Designing a minibinder against a Gemmatimonadaceae substrate-binding protein

The target was a transporter substrate-binding domain-containing protein from a Gemmatimonadaceae bacterium: MSSTHRLTLLLAVLATAACNLPRDPDGTLDRVRGGTMRVGMVVDTPWVTDSAEGAGGIERTIVNDLARELGAKVEWHKGTAEHLLEALHDRDLDLVIGGFTASSPWKQQVALTKPYYTDTTMVRGKRKEEPHAVAVAPGENAWQVRVEQLLRGKKNEFPAMRHAWPR

The starting binder was a 70-residue minibinder: DLENMSLEELKEFAKSQGMEDFIEDVLERANDDDDDDVWGSDGDSEEAKEYRDEYIFQYLYNSYKYGFNQ

A model of the two together, with the target as the first chain:
């Protein structure tokens, strides 16, 4: 028996087992790698700013770094949270940023990543911890994992990025 | 009725559908000690634990809804 027959048999067994595993409906990671990342942005300073003349905010910087690591171009789509998260749910976008947290009301329509940074602020005189995440289309598991891995790789950079935008 | 299940019910349902290895992977990523600080209060508050449970639930629910029965 040649190595080719054993490899072919192994691949056939893996294909059969895959019938019981969740699938990424659109294969987003493979499409974005070396291609175009369609990103919605909801203005929420300091996370996302709408300045043609200034910095884009913490999360636009993150997206640009993400795209560079994936060899992708970024296609930006500005809008309201309602419109952009609906487009994400419908798989017309790959990623939406907007300072989303654990308390975001849209988490049943989309998938929020594992938090990448917990911001501490003062609200009505009380200390409040806000874990921040980004949104991806529901069920795009390989895409979500890759995004989370890239964010984790930047973990040491987030405090400095936050301090560049006080409050 | 998937959206009305508790996390434990969803885990048992997902296990019955052959998702054991997937569940273990999700739990491993959710319980990574190096990331305890991103959940808030180093993962120790009830809010942080609830957020972690919601992340696990959301991930299992979406994977089943969009990955198996589409």
């Amino acid at each position: 028996m040649s190595s080719t027959h054993r490899l072919t048999l192994l691949l056939a067994v893996l294909a059969t087992a895959a019938c019981n595993l969740p699938r990424d409906p659109d294969g987003t990671l493979d499409r974005v790698r070396g291609g175009t990342m369609r990103v919605g942005m909801v203005v929420d300073t300091p996370w996302v700013t709408d300045s043609a003349e200034g910095a884009g905010g913490i999360e636009r910087t993150i997206v640009n770094d993400l795209a560079r690591e994936l060899g992708a171009k970024v296609e930006w789509h500005k809008g309201t949270a309602e419109h952009l998260l609906e487009a994400l749910h419908d798989r017309d976008l790959d990623l939406v940023i907007g300072g989303f947290t654990a308390s975001s009301p849209w988490k049943q329509q989309v998938a929020l990543t594992k938090p990448y940074y917990t911001d501490t602020t003062m609200v009505r005189g009380k200390r409040k911890e806000e874990p921040h995440a980004v949104a991806v289309a529901p069920g795009e598991n390989a895409w979500q994992v890759r995004v989370e891995q890239l964010l984790r790789g930047k973990k040491n950079e987030f405090p400095a990025m936050r301090h560049a935008w006080p409050r | 009725d998937l959206e009305n299940m508790s996390l434990e019910e969803l885990k048992e349902f997902a296990k019955s559908q052959g998702m054991e290895d997937f569940i273990e992977d999700v739990l491993e990523r959710a319980n990574d000690d190096d990331d305890d600080d991103v959940w808030g209060s180093d993962g120790d508050s009830e809010e942080a634990k609830e957020y972690r449970d919601e992340y696990i639930f959301q991930y299992l629910y979406n994977s089943y809804k969009y990955g198996f029965n589409q």

The site combined a basic patch (target Lys114, Arg152 and Lys155), a stretch offering both packing and hydrogen bonds (target Pro115 to Thr118), and a surface around target Pro138 and Asn141. The binder met the first two mainly with its acidic third helix, and the last with its fourth helix. Every structure and outcome described here was computed rather than measured. Residues belong to the binder unless marked as the target's, and each candidate was built from and compared with the incumbent, the best design so far.

1. Two changes were made to the starting binder: p.Tyr66Glu/p.Phe68Leu. The predicted outcome for binding was a steep decline. Tyr66 had rested on target Pro138, and Phe68 on target Asn20, Leu21 and Pro22. The variant could not be placed reliably. Losing aromatic surface against prolines may have mattered, but neither change was isolated here.

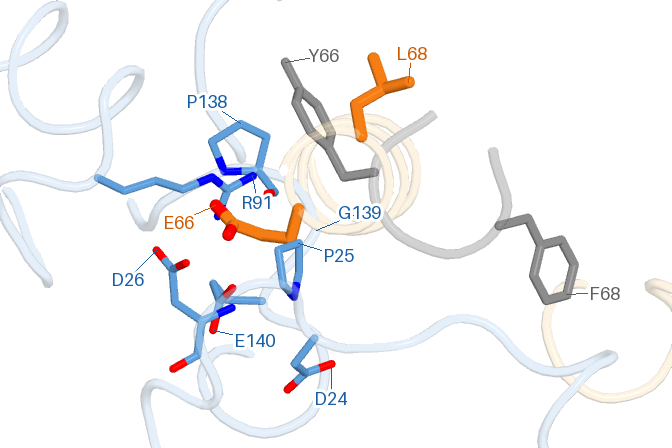
Changes p.Tyr66Glu/p.Phe68Leu are overlaid on the earlier pose near target Pro25 and Pro138, with old side chains gray, new ones orange and target residues blue. These views use one predicted model apiece and draw its polar contacts as dashes; the discussion ignores those that don't recur across predictions.

2. Variant p.Asp37Glu/p.Gly40Gln/p.Phe68Glu was predicted to be strongly affinity-lowering. Asp37 and Gly40 had made backbone hydrogen bonds to target Thr118, and Asp37 a salt bridge with target Lys155, while Phe68 had supplied nonpolar packing. No dependable pose emerged to show which interaction suffered.

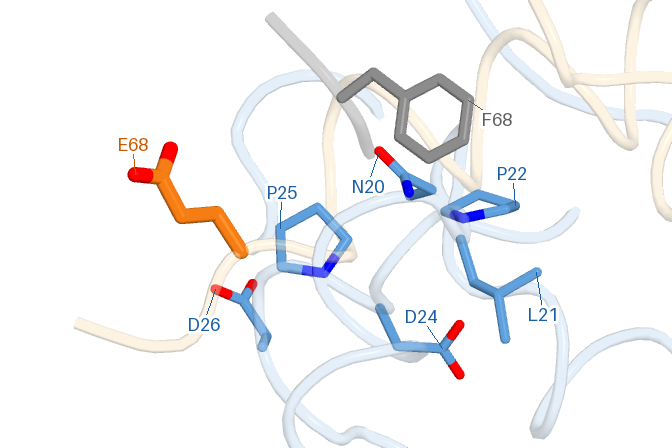
Change p.Phe68Glu is overlaid on the earlier pose near target Asn20, Leu21 and Pro22.

3. Compared with the incumbent, p.Ser63Leu was predicted to enhance affinity. In the fourth helix, serine had touched target Pro22 and hydrogen-bonded to target Asn141. Leucine lay against both, and its greater nonpolar surface plausibly outweighed the lost bond. This candidate became the incumbent.

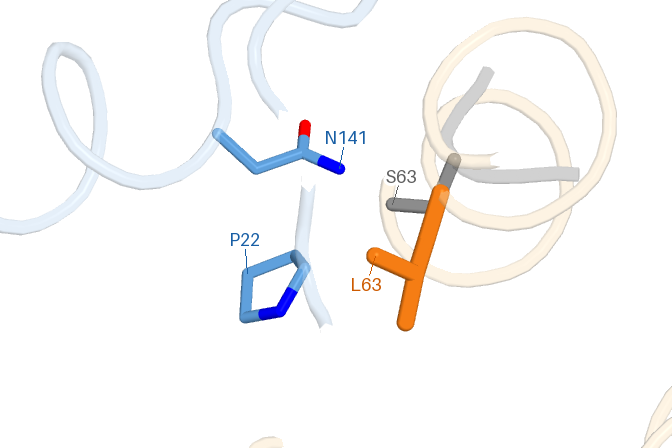
Change p.Ser63Leu is shown with target Pro22 and Asn141.

4. Modelled engagement of the target by p.Phe22Glu/p.Asp25Gln/p.Ser41Leu persisted essentially unchanged. Position 22 left target Pro22 and only grazed target Leu21, while position 25 had no lasting contact in either form. Leu41 replaced serine's side-chain hydrogen bond to target Glu129 with packing. Opposing effects may have cancelled, and the incumbent stayed.

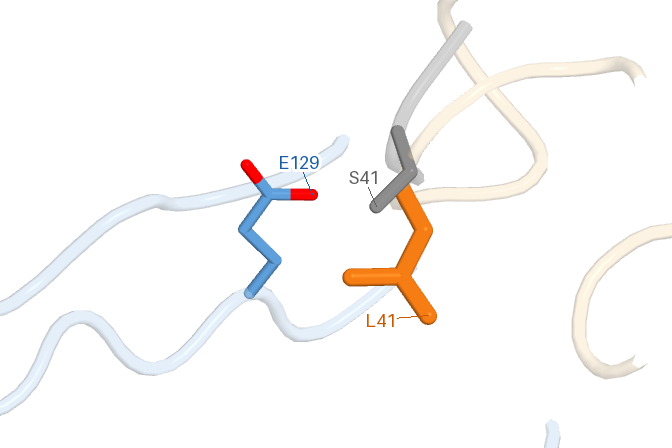
Change p.Ser41Leu is shown beside target Glu129.

5. The predicted binding outcome for p.Trp39Val/p.Leu63Ile/p.Gly67Ser was a large loss against the incumbent. Trp39 had covered target Lys114 and Pro115, Leu63 had met target Pro22 and Asn141, and Gly67 had only skimmed the target. Valine offers much less surface than tryptophan, and beta-branched residues suit helices less well, but without a reliable pose these explanations remained conjecture.

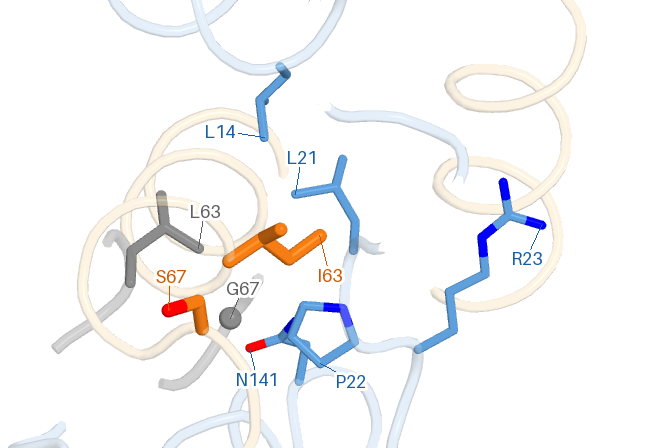
Changes p.Leu63Ile/p.Gly67Ser are overlaid on the earlier pose near target Pro22, Arg23 and Asn141.

6. On this prediction, p.Asp32Glu/p.Tyr59Asp would make binding much weaker. Glu32 kept the salt bridge to target Arg152 and added one to target Lys114, but Asp59 scarcely reached target Asn141, where tyrosine had packed. The binder shifted, and Arg29 and Asp35 each lost a salt bridge. Removal of the ring was a plausible cause.

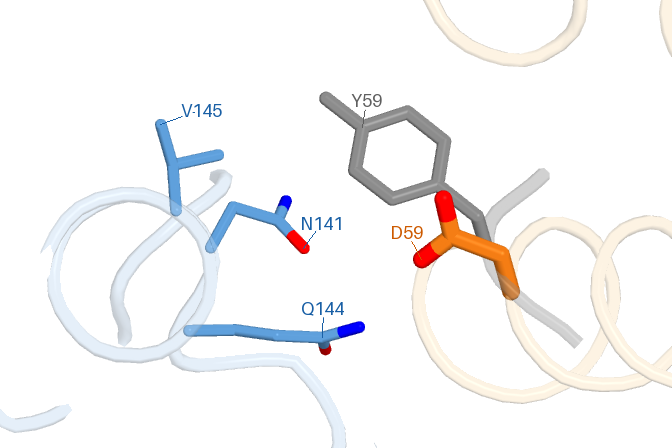
Change p.Tyr59Asp is shown with target Asn141, Gln144 and Val145.

7. A single change was made to the binder: p.Asp25Gln. The computed outcome for binding was a sharp decline. Neither side chain at this second-helix position held a steady contact with the target, so the contacts did not explain the result.

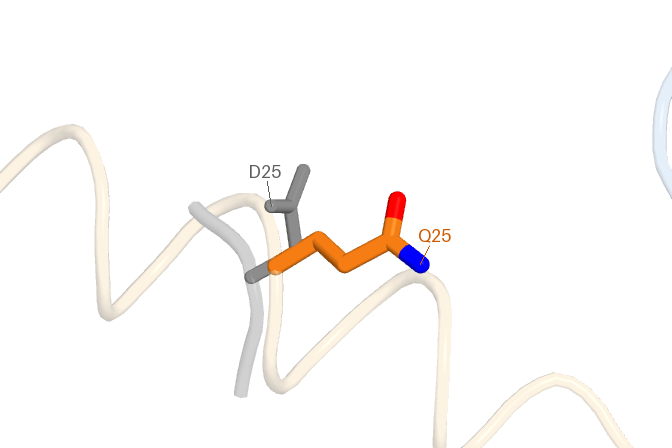
Change p.Asp25Gln is shown with no target residue close enough to draw.

8. Variant p.Phe22Glu/p.Asp25Gln/p.Val38Leu was predicted to be affinity-enhancing. Leu38 retained valine's packing against target Pro115 and Tyr116 and its backbone bond to target Thr118, and also reached target Lys155. Glu22 gave up phenylalanine's contact with target Pro22, and Gln25 brushed target Asn20. Leucine's longer reach may have helped, although it was not tested alone. All three changes were carried forward, including one that had fared badly by itself.

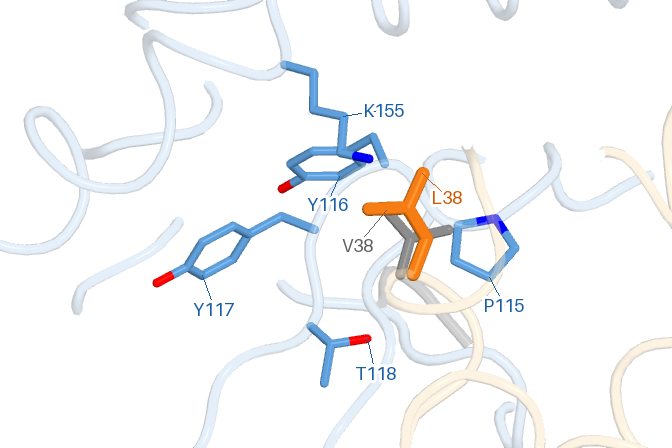
Change p.Val38Leu is shown with target Pro115, Tyr116, Thr118 and Lys155.

9. Compared with the new incumbent, p.Ser41Leu was predicted to reduce affinity. This loop residue kept its backbone bond to target Glu129 but again exchanged a side-chain hydrogen bond for packing. A hydroxyl probably suited the carboxylate better than a hydrocarbon did.

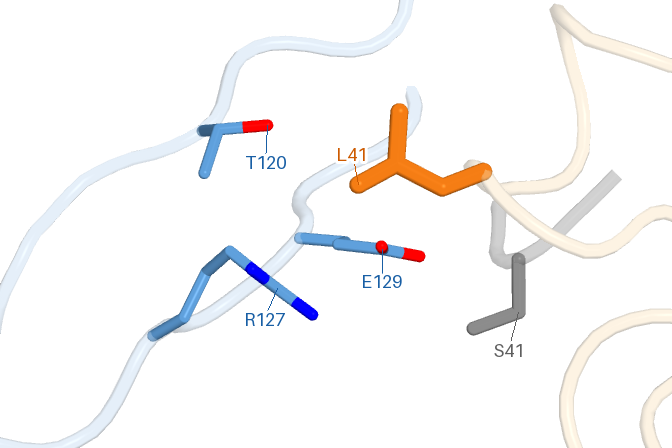
Change p.Ser41Leu is shown with target Thr120, Arg127 and Glu129.

10. Modelled engagement by p.Glu3Lys/p.Leu38Val waned greatly. Glu3 had no stable target contact, while the return to valine shortened the side chain that had reached target Lys155. No trustworthy pose was found. Since earlier designs had docked with valine, the charge reversal or the altered background may have contributed.

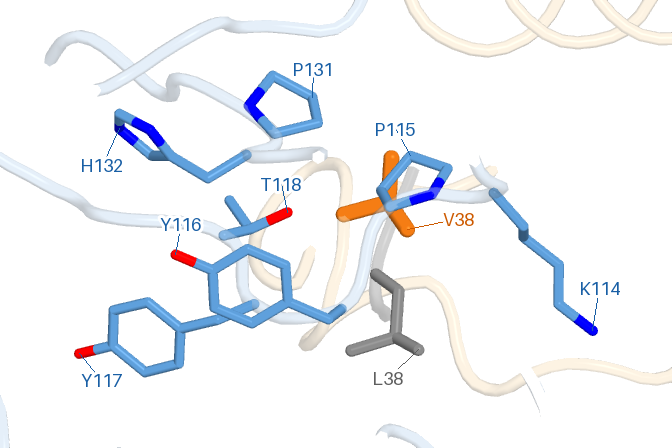
Change p.Leu38Val is overlaid on the earlier pose near target Pro115, Tyr116 and Thr118.

11. The expected binding outcome for p.Leu38Tyr/p.Trp39Ile/p.Glu54Trp was a heavy loss. Tyr38 preserved leucine's contacts, and Trp54 gained packing against target Lys107. Ile39, however, made only glancing contacts where tryptophan had lain against target Lys114 and Pro115, making the missing indole the likeliest explanation.

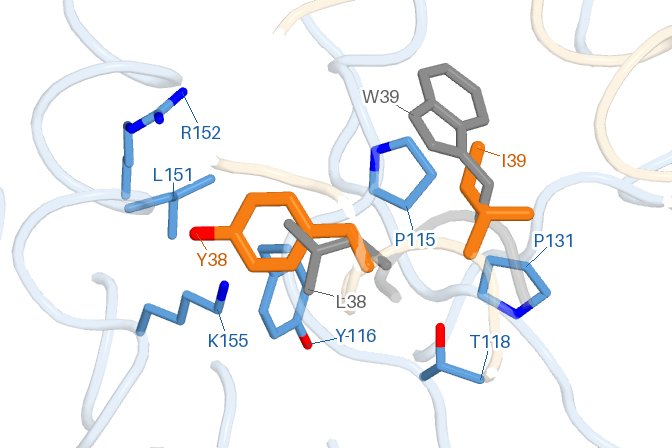
Changes p.Leu38Tyr/p.Trp39Ile are shown with target Pro115, Tyr116, Pro131 and Lys155.

12. On this prediction, p.Asp35Glu would make binding weaker. Both acids formed salt bridges with target Lys114 and Arg152. The extra methylene may have cost something in geometry or flexibility, but the contacts themselves showed no cause.

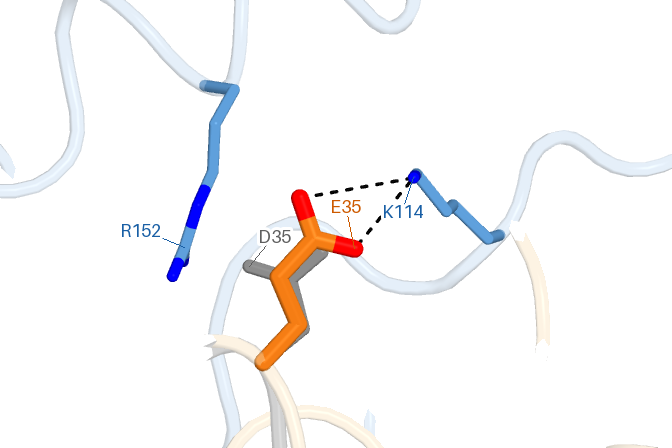
Change p.Asp35Glu is shown with target Lys114 and Arg152.

13. Three changes were made to the binder: p.Asp35Ala/p.Glu54Leu/p.Leu63His. The predicted outcome for binding was a decline. Ala35 lost both salt bridges to the basic patch, Leu54 only grazed target Ala102 and Trp106, and His63 replaced packing against target Asn141 with a hydrogen bond. The lost charge pairing was a reasonable suspect.

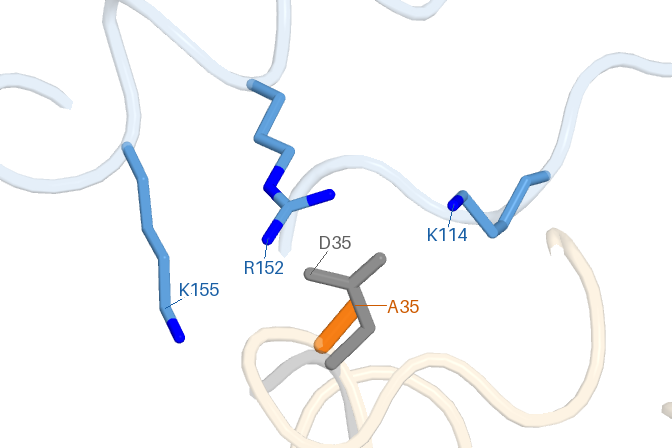
Change p.Asp35Ala is shown with target Lys114, Arg152 and Lys155.

14. Variant p.Leu63Thr/p.Phe68Tyr was computed to be affinity-enhancing. Thr63 hydrogen-bonded to target Asn141 where leucine had packed, Tyr59 gained a bond to the same residue, and Arg29 gained contact with target Val145. By now, neither ring at position 68 touched the target steadily. The paired hydrogen bonds may have helped, although the two changes were not separated. Both entered the incumbent.

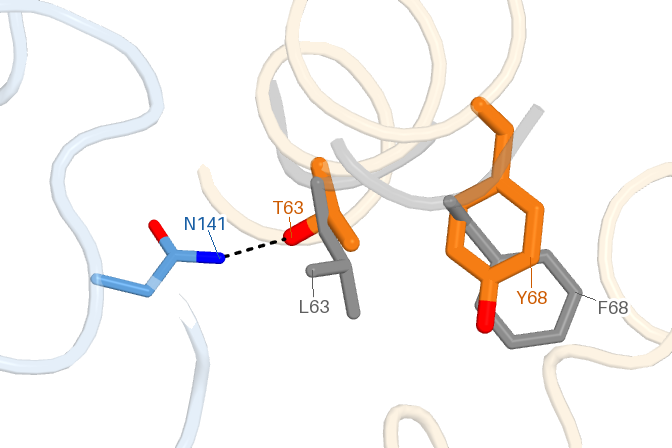
Changes p.Leu63Thr/p.Phe68Tyr are shown with target Asn141.

15. Compared with that incumbent, p.Arg29Tyr/p.Asp37Ile/p.Gly40Leu was predicted to reduce affinity. Tyr29 replaced the salt bridge to target Glu148 with a hydrogen bond and packing. Ile37 lost aspartate's bonds to target Thr118 and Lys155, and neighboring Leu38 came away from target Pro115 and Tyr116. New packing by Leu40 against target Glu129 and Pro131 apparently did not compensate.

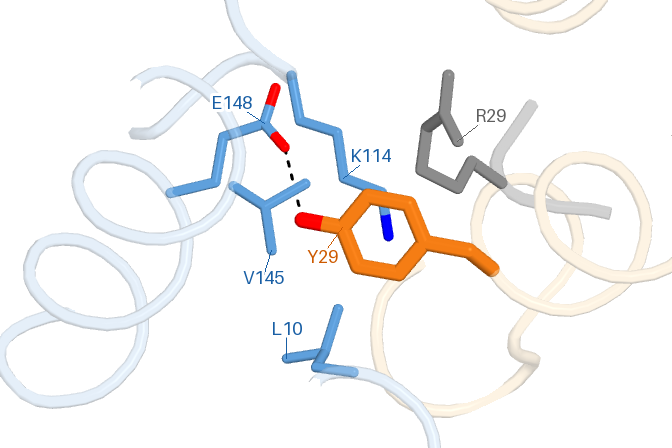
Change p.Arg29Tyr is shown with target Lys114, Val145 and Glu148.

16. Modelled engagement by p.Tyr66Leu waned sharply. Tyrosine had hydrogen-bonded to target His89 and spread across target Arg91, Pro138 and Gly139, whereas leucine kept only the proline contact. Gln58 also lost its hold on target Ala111 and Leu112. This surface seemed to favor a broad ring with a polar tip.

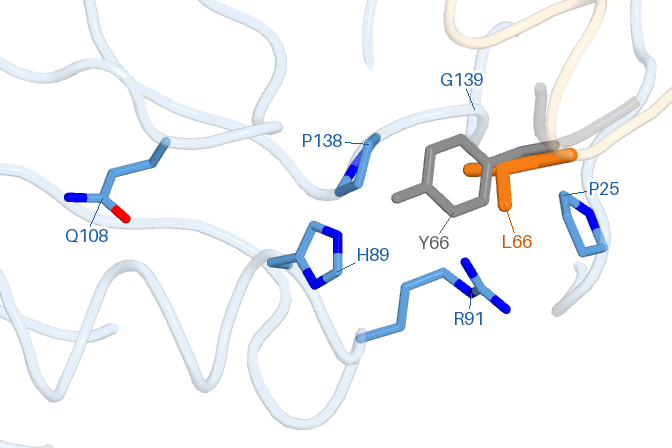
Change p.Tyr66Leu is shown with target His89, Arg91, Pro138 and Gly139.

The best design was candidate 14, which carried p.Phe22Glu/p.Asp25Gln/p.Val38Leu/p.Ser63Thr/p.Phe68Tyr relative to the start. It had a confidently modelled interface and was predicted to bind far better than the starting binder. Its sequence was: DLENMSLEELKEFAKSQGMEDEIEQVLERANDDDDDDLWGSDGDSEEAKEYRDEYIFQYLYNTYKYGYNQ

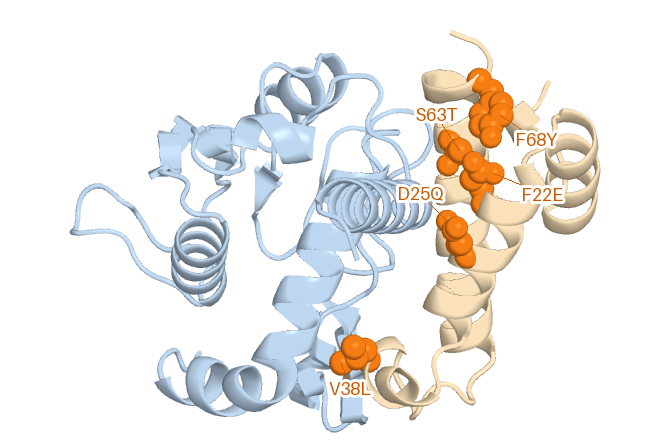
The final complex is shown with the target pale blue, the binder pale orange and side chains that differ from the start as orange spheres.

At the basic patch, the predictions favored a binder with aspartates at positions 34, 35 and 37, and even glutamate was a poorer choice at 35. Nearby, the best design paired Arg29 with target Glu148 and set Leu38 and the large ring of Trp39 against target Pro115. Serine was preferred to leucine at position 41, facing target Glu129.

Along the fourth helix, the predictions favored tyrosine at position 66, with Tyr59 and Thr63 hydrogen-bonding to target Asn141. A hydroxyl alone did not account for position 63, since leucine had outperformed serine there. Tyr51, Tyr55, Gln58 and Asn62 also lined the interface but were never varied.

The predictions argued against shrinking the aromatics at positions 39, 59 and 66 or removing the charges at 29, 35 and 37, although of these changes only the one at 66 was tested alone. They also favored judging peripheral changes in context, since Gln25 was harmful by itself yet belonged to the best design.